Engineer: The target is a putative addiction module antidote protein from Alphaproteobacteria, possibly only one domain of it.
Target sequence: MTIELTRFDAATYLTQPEDQAQLLAAAVESGDPHIVAKAIGIVARAHGMTELARETGMKRQQLYRALGPDGNPTLETMLKVLPALGLRMRIEAAA
Starting nanobody, numbered straight along the chain: QVQLQESGGGLVQPGGSLRLSCAASGTTIKLPLMGWYRQAPGKERELVASITFSGRTKYAESVEGRFTISRDNVKNTLYLQMNSLKPEDTAMYYCRDFLTESWGQGTQVTVSS

Predicted starting complex, target first:
């Protein structure tokens, strides 16, 4: 018997900008593009996928595919989506 | 990659208190969303409490007012203070990182009736 974990949607927990920024920072630091796609998807769901599609000019289906668990969003997608989510990407020198 | 290790479980009488700890290692990042789950024999694993990087918390109705989740972002450690323990709190308690979906090994909490 497979124990099914109850439905958990991180988007309902990560509604504050500083938590969303930390989620993306942690995802990027992991070096795994699928974790990055997952993280952006969590923030996008918290924002509203329909509203995000309108703001970026992307179709909802395109966003779900790019930001889904198997997604690997292009740099173009990230550059369109992050500002619409109220986020900015900043590069810092590694310590 | 992320490794989670729980500690602090044990045997306690009803009304007693325990403090669980979960140390996160194998990463230098501050984990954005962490939680405690528990699983009693024959039951599904259930979310007990969660905490975000900024410290926002949510609790299962069954533990609200009795349990307090907290974190130390410097030590990368998650805590669960459990007060007013009841026999129905008996379970294996697990720490979880929701970004990487990592689990700890669990720590047993037993509240004698």
């Amino acid at each position: 018997m497979t124990i099914e974990l109850t439905r958990f949607d991180a988007a309902t927990y990560l509604t504050q900008p500083e938590d969303q920024a930390q989620l993306l920072a942690a995802a990027v630091e992991s070096g795994d593009p699928h974790i990055v796609a997952k993280a952006i998807g969590i923030v996008a769901r918290a924002h509203g996928m329909t509203e995000l599609a309108r703001e970026t000019g992307m179709k909802r289906q395109q966003l779900y595919r790019a930001l889904g668990p198997d997604g690997n969003p292009t740099l173009e997608t990230m550059l369109k989506v992050l500002p619409a989510l109220g986020l900015r990407m900043r590069i810092e020198a590694a310590a | 990659q992320v490794q989670l290790q729980e500690s602090g479980g044990g045997l306690v009488q009803p009304g007693g208190s325990l403090r669980l700890s979960c140390a996160a290692s194998g990463t230098t990042i501050k984990l954005p969303l962490m939680g405690w789950y528990r699983q009693a024999p024959g039951k599904e694993r259930e979310l007990v409490a969660s905490i975000t990087f900024s410290g926002r918390t949510k609790y299962a109705e069954s533990v609200e007012g009795r349990f307090t989740i907290s974190r130390d972002n410097v030590k990368n450690t998650l805590y669960l203070q459990m007060n007013s323990l009841k026999p129905e709190d008996t379970a294996m308690y697990y720490c979880r990182d929701f970004l990487t979906e990592s689990w700890g090994q669990g720590t047993q909490v037993t509240v004698s009736s």
Every structure and every effect on binding discussed here is a model's computed estimate, plausible perhaps, but not a laboratory measurement. The starting nanobody is the first template. Is predicted binding gained or reduced with P32T in CDR1 plus L99A in CDR3?

Analyst: Reduced, by a large predicted margin, so the template stays. In it, P32 packs against the target's Q22, L23 and A26, while L99 sits among the target's L23, A26, A27 and I35 and its backbone hydrogen-bonds to K38. The variant has no reliably modelled pose, so its new contacts are unknown. Both replacements remove greasy surface, which probably hurts here, but the pair can't be split.

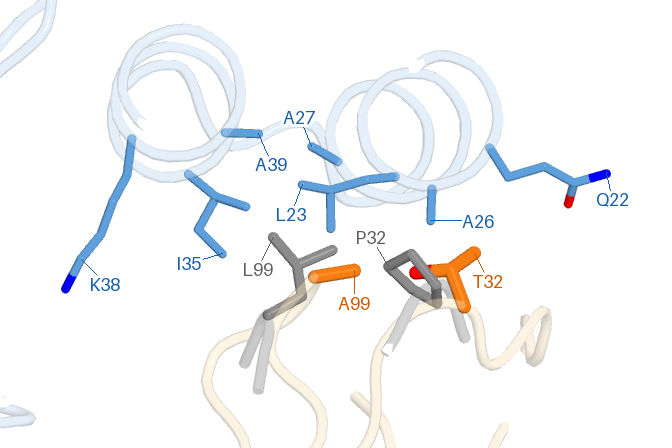
Close-up of P32T and L99A, with the old side chains in gray, the new ones in orange and target residues including Q22, L23, A26 and I35 in blue. The close-ups each come from a single predicted structure, whose polar contacts are dashed; the text goes by what most predictions agree on, which may be fewer bonds.

Engineer: Now two CDR2 replacements, T52K and S54L. Does this variant outperform the template in predicted binding?

Analyst: No, it is predicted to underperform, and the template stands. T52 touches the target's L14 and D19 and hydrogen-bonds to D19. K52 keeps those neighbors, adds Y13 and forms a salt bridge with D19. S54, though, hydrogen-bonds to D19 through both backbone and side chain, and L54 keeps only its contact with E18. A likely reason is that leucine's side chain can't hydrogen-bond to acidic D19, though the two effects aren't separated.

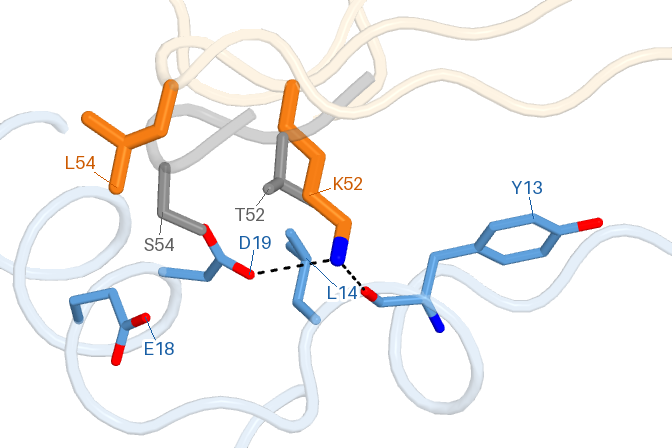
Close-up of T52K and S54L, with the target's Y13, L14, E18 and D19.

Engineer: Still in CDR2, F53S with S54D. Which direction does the predicted affinity for the target move?

Analyst: Downward, and by a lot; the template is unchanged. F53 lies against the target's Q22, and S54 hydrogen-bonds to D19 beside E18. The model can't place the variant dependably, so there are no new contacts to read. One plausible problem is charge: D54 would bring a negative group towards two acidic target residues. Losing the aromatic ring at 53 may matter as well.

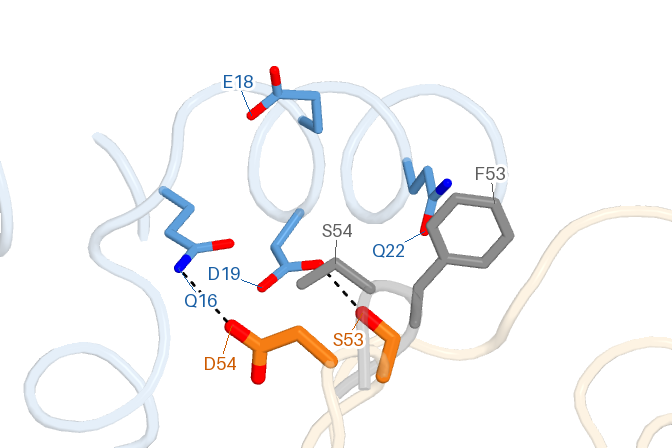
Close-up of F53S and S54D, with the target's Q16, E18, D19 and Q22.

Engineer: T52K again, this time with K58H, also in CDR2. Does the pair sacrifice predicted binding strength?

Analyst: Yes, some strength is sacrificed in the prediction, so the template remains. K52 reaches the backbone of the target's Y13 but loses T52's hydrogen bond to D19, and this time no salt bridge replaces it. K58's side chain bonds to the backbone of the target's T12; H58 loses that and only touches Y13. The binder's R56 does gain a salt bridge with D19. The lost hydrogen bonds may outweigh it, but neither replacement can be singled out.

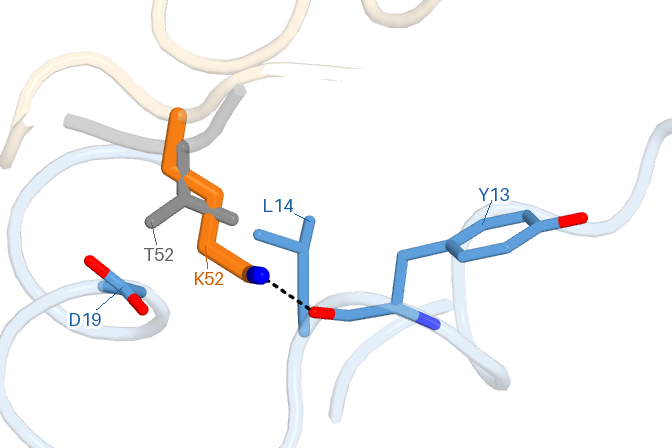
Close-up of T52K, with the target's Y13, L14 and D19.

Engineer: Next, T28N in CDR1 and S50V in CDR2. Is predicted binding gained or reduced?

Analyst: Neither; it is predicted to be about the same, and the template is kept. Residue 28 only grazes the target's E29, as threonine or as asparagine. Residue 50 touches the target's Y13 either way, although the binder's L33 loses its own contact with Y13. With so little changed at either position, a flat result is unsurprising.

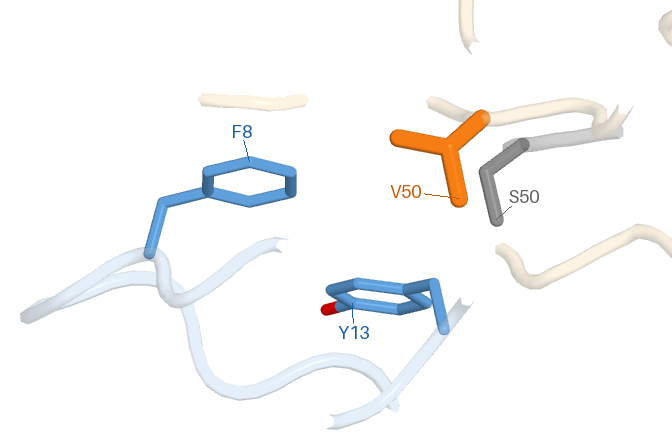
Close-up of S50V, with the target's F8 and Y13.

Engineer: S54N in CDR2, on its own. Does the variant outperform the template in predicted binding?

Analyst: Yes, it is predicted to outperform, and S54N is carried forward in the new template. S54 bonds to D19 through its side chain and backbone. N54 keeps a side-chain bond to D19 and adds one to the backbone of the target's E18, while the backbone bond goes. The binder's R56 also gains a salt bridge with D19. Asparagine is longer than serine, polar and uncharged, which probably suits this acidic corner.

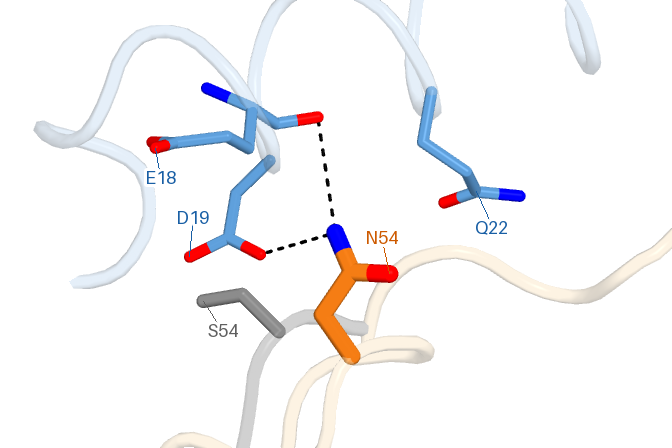
Close-up of S54N, with the target's E18, D19 and Q22.

Engineer: On that template, L33M in CDR1 with F98E in CDR3. Which direction does the predicted affinity move?

Analyst: Downward, so the template holds. L33 packs on the target's A10, Y13 and L14, and M33 loses A10. F98 lies on the target's F8 with a backbone hydrogen bond to K38; E98 still touches F8, but the bond is gone. A negative charge beside the greasy F8 is a plausible drawback, though L33M may share the blame.

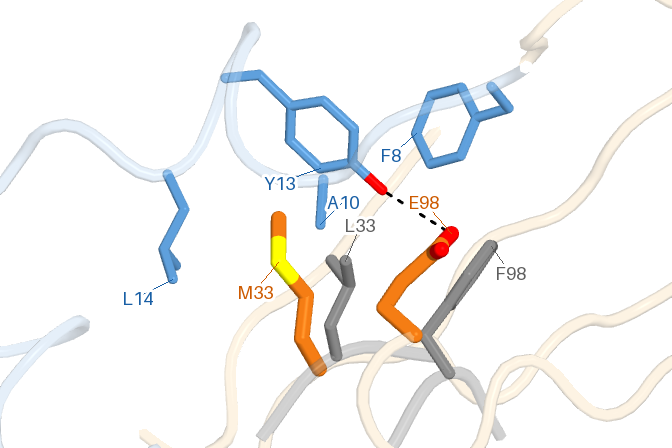
Close-up of L33M and F98E, with the target's F8, A10, Y13 and L14.

Engineer: F53N in CDR2, alone. Does it sacrifice predicted binding strength?

Analyst: Yes, a great deal is sacrificed in the prediction, and the template stays. F53 packs on the target's Q22, while N53 only grazes Q22 and D19. Nearby, the binder's K30 loses its backbone bond to Q22, and T52 loses its bond to D19. The small polar side chain probably can't replace the broad surface of the ring.

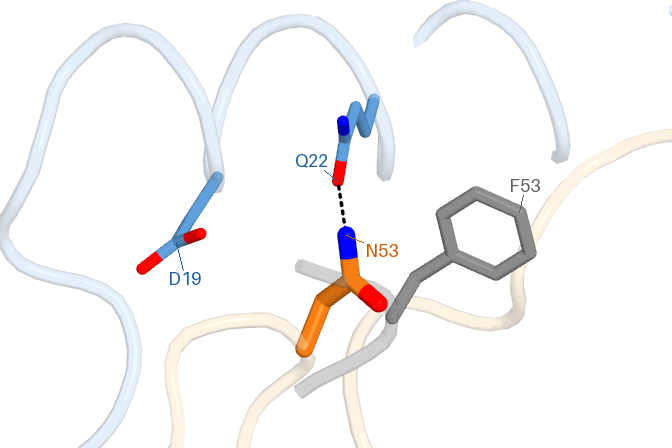
Close-up of F53N, with the target's D19 and Q22.

Engineer: The same position with no side chain at all: F53G. Is predicted binding gained or reduced?

Analyst: Reduced, again by a large predicted margin; the template is retained. G53 scarcely meets the target's Q22. The binder's I29 and K30 pick up contacts with E29 and Q22, yet these don't rescue the prediction. Since this replacement also stands alone, the loss traces to position 53, most likely to the missing aromatic bulk.

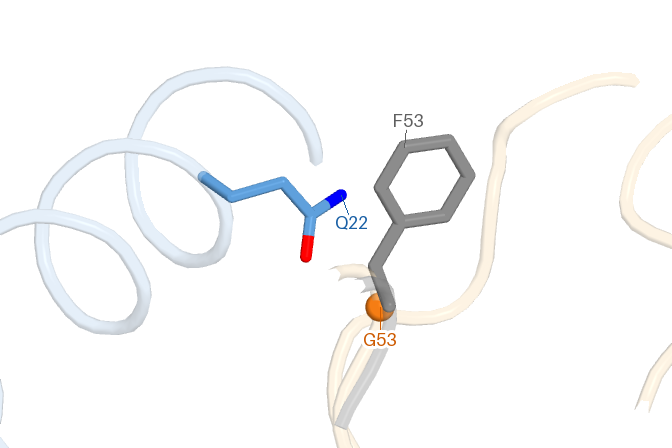
Close-up of F53G, with the target's Q22.

Engineer: F53L in CDR2 together with L99R in CDR3. Does this variant outperform the template in predicted binding?

Analyst: No, it is predicted to underperform badly, so nothing is carried forward. F53 covers the target's Q22, and L99 packs on A26, A27 and I35. No trustworthy pose emerges for the variant, so its contacts can't be compared. A likely fault is R99, which would put a positive charge among greasy residues and near the target's K38. The share due to F53L is unknown.

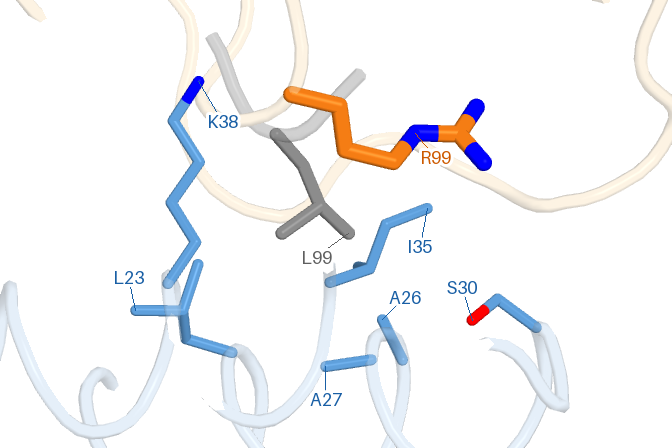
Close-up of L99R, with target residues including A26, A27, I35 and K38.

Engineer: T28Y in CDR1, alone. Which direction does the predicted affinity move?

Analyst: Nowhere; it is predicted to stay about put, and the template with it. T28 hardly meets the target's E29, whereas Y28 packs on A26 and S30. In exchange, the binder's I29 loses its contacts with those same two residues. The larger ring seems to take over a neighbor's contacts rather than add to them.

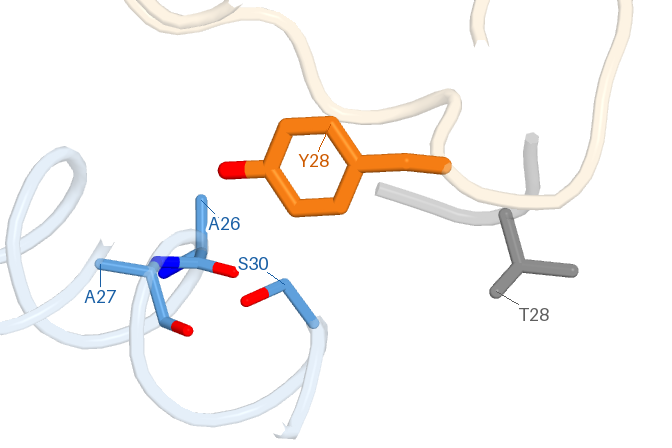
Close-up of T28Y, with the old binder laid onto the new pose and the target's A26, A27 and S30.

Engineer: Two neighbors in CDR1, P32V and L33S. Do they sacrifice predicted binding strength?

Analyst: Yes, heavily in the prediction, and the template is untouched. V32 keeps the target's L23 and A26 but loses Q22. L33 packs on A10, Y13 and L14; S33 keeps only L14. The whole binder also shifts in the model. Serine is small and polar, so it probably fills this greasy site poorly, but P32V may contribute.

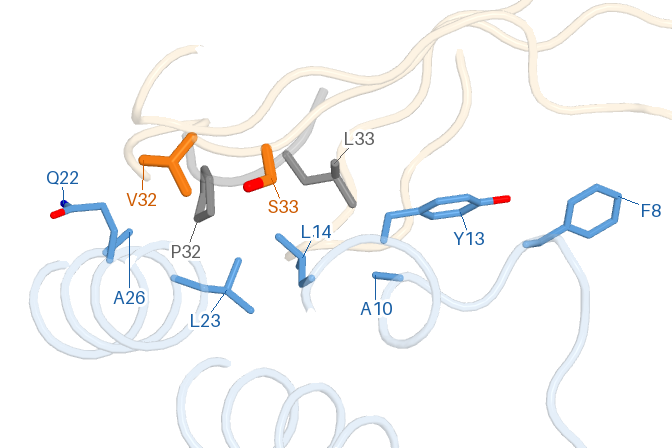
Close-up of P32V and L33S, with target residues including A10, Y13, L14, Q22 and L23.

Engineer: In CDR3, L99D with E101Y. Is predicted binding gained or reduced?

Analyst: Reduced, with a large predicted drop; the template remains. L99 packs on the target's A26, A27 and I35, while D99 gives that up for a salt bridge with K38. E101 already has a salt bridge with K38, and Y101 finds no lasting contact. The binder shifts too. A charged side chain probably suits that greasy patch badly, though the pair leaves E101Y's part open.

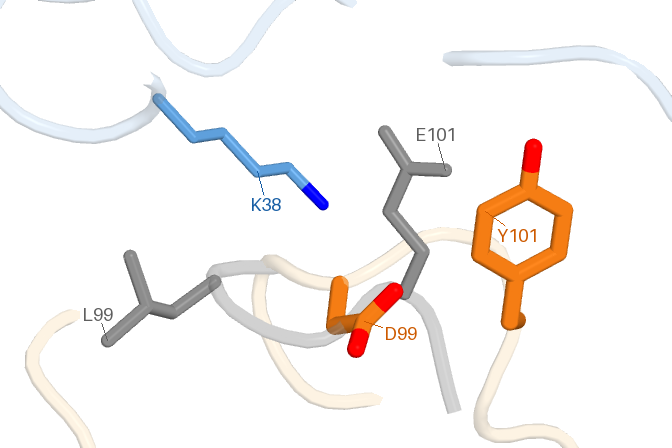
Close-up of L99D and E101Y, with the old binder laid onto the new pose and the target's K38.

Engineer: I29M in CDR1 and F98S in CDR3. Does this variant outperform the template in predicted binding?

Analyst: Yes, it is predicted to outperform, and both replacements enter the new template. Their own contacts don't explain it: M29 keeps the target's A26 but loses S30, and S98 gives up F8 and the backbone bond to K38, only brushing A10. Elsewhere, the binder's Y37 now packs on F8 and E44 forms a salt bridge with R7. Those gains may help, but neither replacement can take the credit.

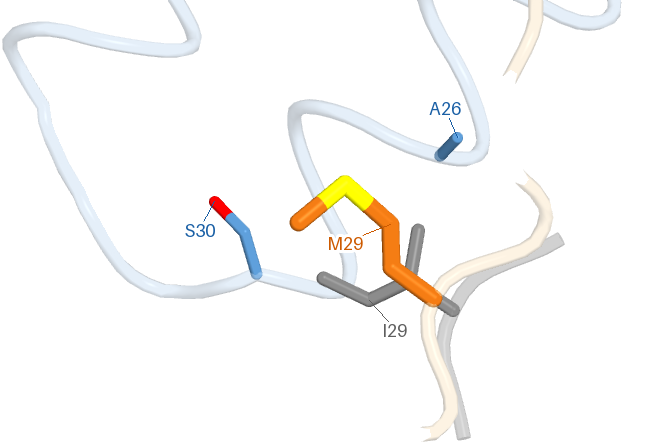
Close-up of I29M, with the target's A26 and S30.

Engineer: L99F with T100S, side by side in CDR3. Which direction does the predicted affinity move?

Analyst: Upward, so both replacements join the template. L99 packs on the target's L23 and I35. F99 keeps these, adds K38, A39 and I42, and retains the backbone bond to K38. Residue 100 only skims the target before and after. The larger aromatic side chain probably covers more of the greasy patch, though T100S isn't tested apart. The binder's E101 loses its salt bridge with K38, evidently without spoiling the prediction.

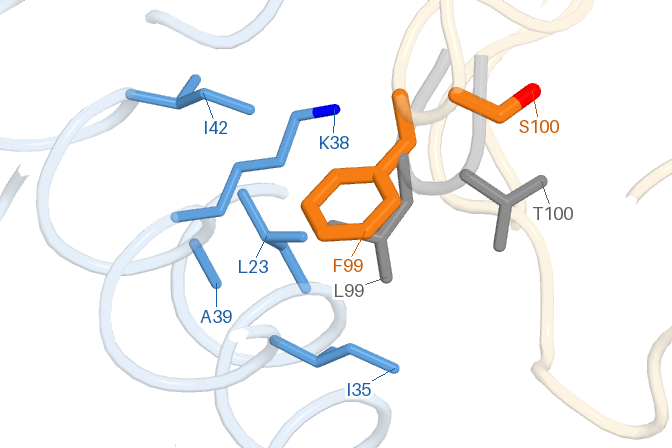
Close-up of L99F and T100S, with the target's L23, I35, K38, A39 and I42.

Engineer: K30F in CDR1 with F99I in CDR3. Does the pair sacrifice predicted binding strength?

Analyst: Yes, a large part of it in the prediction, so the template stays. K30 has a backbone bond to the target's Q22 and a salt bridge with E29. F30 drops both and packs on L23, A26, A27, I35 and A39, partly the patch F99 covers. I99 is left just grazing K38, and the binder shifts. The lost charge pairing with E29 may matter, but the two replacements remain entangled.

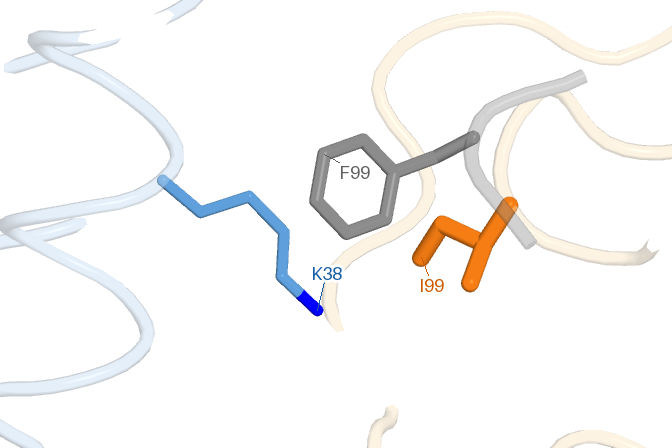
Close-up of F99I, with the old binder laid onto the new pose and the target's K38.

Engineer: P32L in CDR1 and N54S in CDR2. Is predicted binding gained or reduced?

Analyst: Reduced, by a large predicted margin, and the template is kept. P32 packs on the target's L14 and L23; L32 swaps L14 for Q22. S54 keeps the bond to D19 but loses the one to E18's backbone, perhaps because serine is shorter. The binder's K30 also loses both its links, to Q22 and E29. These losses fit the drop without showing which replacement drives it.

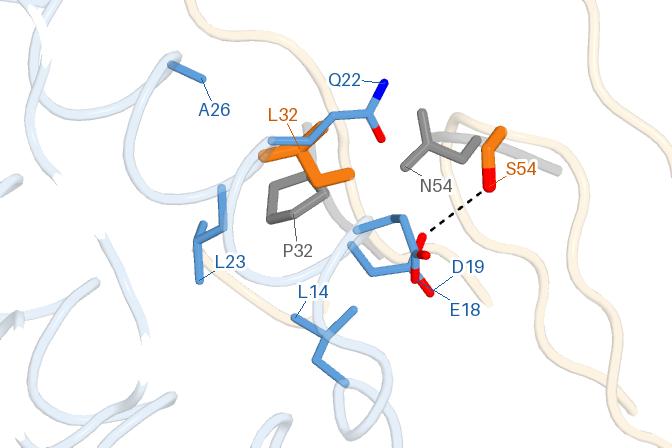
Close-up of P32L and N54S, with target residues including L14, E18, D19, Q22 and L23.

Engineer: Which design is the overall best, then?

Analyst: The variant that brought in L99F and T100S. It also carries S54N, I29M and F98S, and is predicted to bind far better than the starting nanobody.
Best design: QVQLQESGGGLVQPGGSLRLSCAASGTTMKLPLMGWYRQAPGKERELVASITFNGRTKYAESVEGRFTISRDNVKNTLYLQMNSLKPEDTAMYYCRDSFSESWGQGTQVTVSS

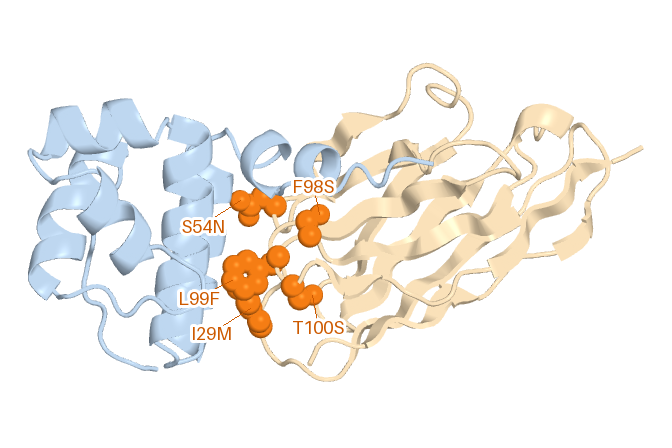
The whole final complex, with the target in pale blue, the binder in pale orange and the side chains that differ from the start as orange spheres.

Engineer: What does this target want from a binder?

Analyst: The predictions favor a greasy center with a polar, carefully charged rim. At 99, a large hydrophobic side chain suits the target's L23, I35, A39 and I42. Phenylalanine looks best, while the variants with alanine, arginine, aspartate or isoleucine there all fall far behind, though each had a partner. At 53, they favor keeping the aromatic ring on Q22: asparagine and glycine fail alone, and serine and leucine fail in pairs.

In CDR1, P32 and L33 are best left as they are. Every variant that changes them does worse, always in a pair. K30 is worth keeping for its links to Q22 and E29, again with that caution.

Facing E18 and D19, position 54 wants a neutral side chain that can hydrogen-bond. Asparagine beats serine in a clean comparison, while leucine and aspartate appear only in weaker pairs. T52 also looks better kept, since both variants with lysine there lose ground.

Position 28 tolerates change but offers no predicted gain. Position 98 accepts serine, whereas glutamate appears in a weaker pair. Above all, the predictions advise against putting charge into the greasy patch, negative charge beside E18 and D19, or a small side chain where F53 sits.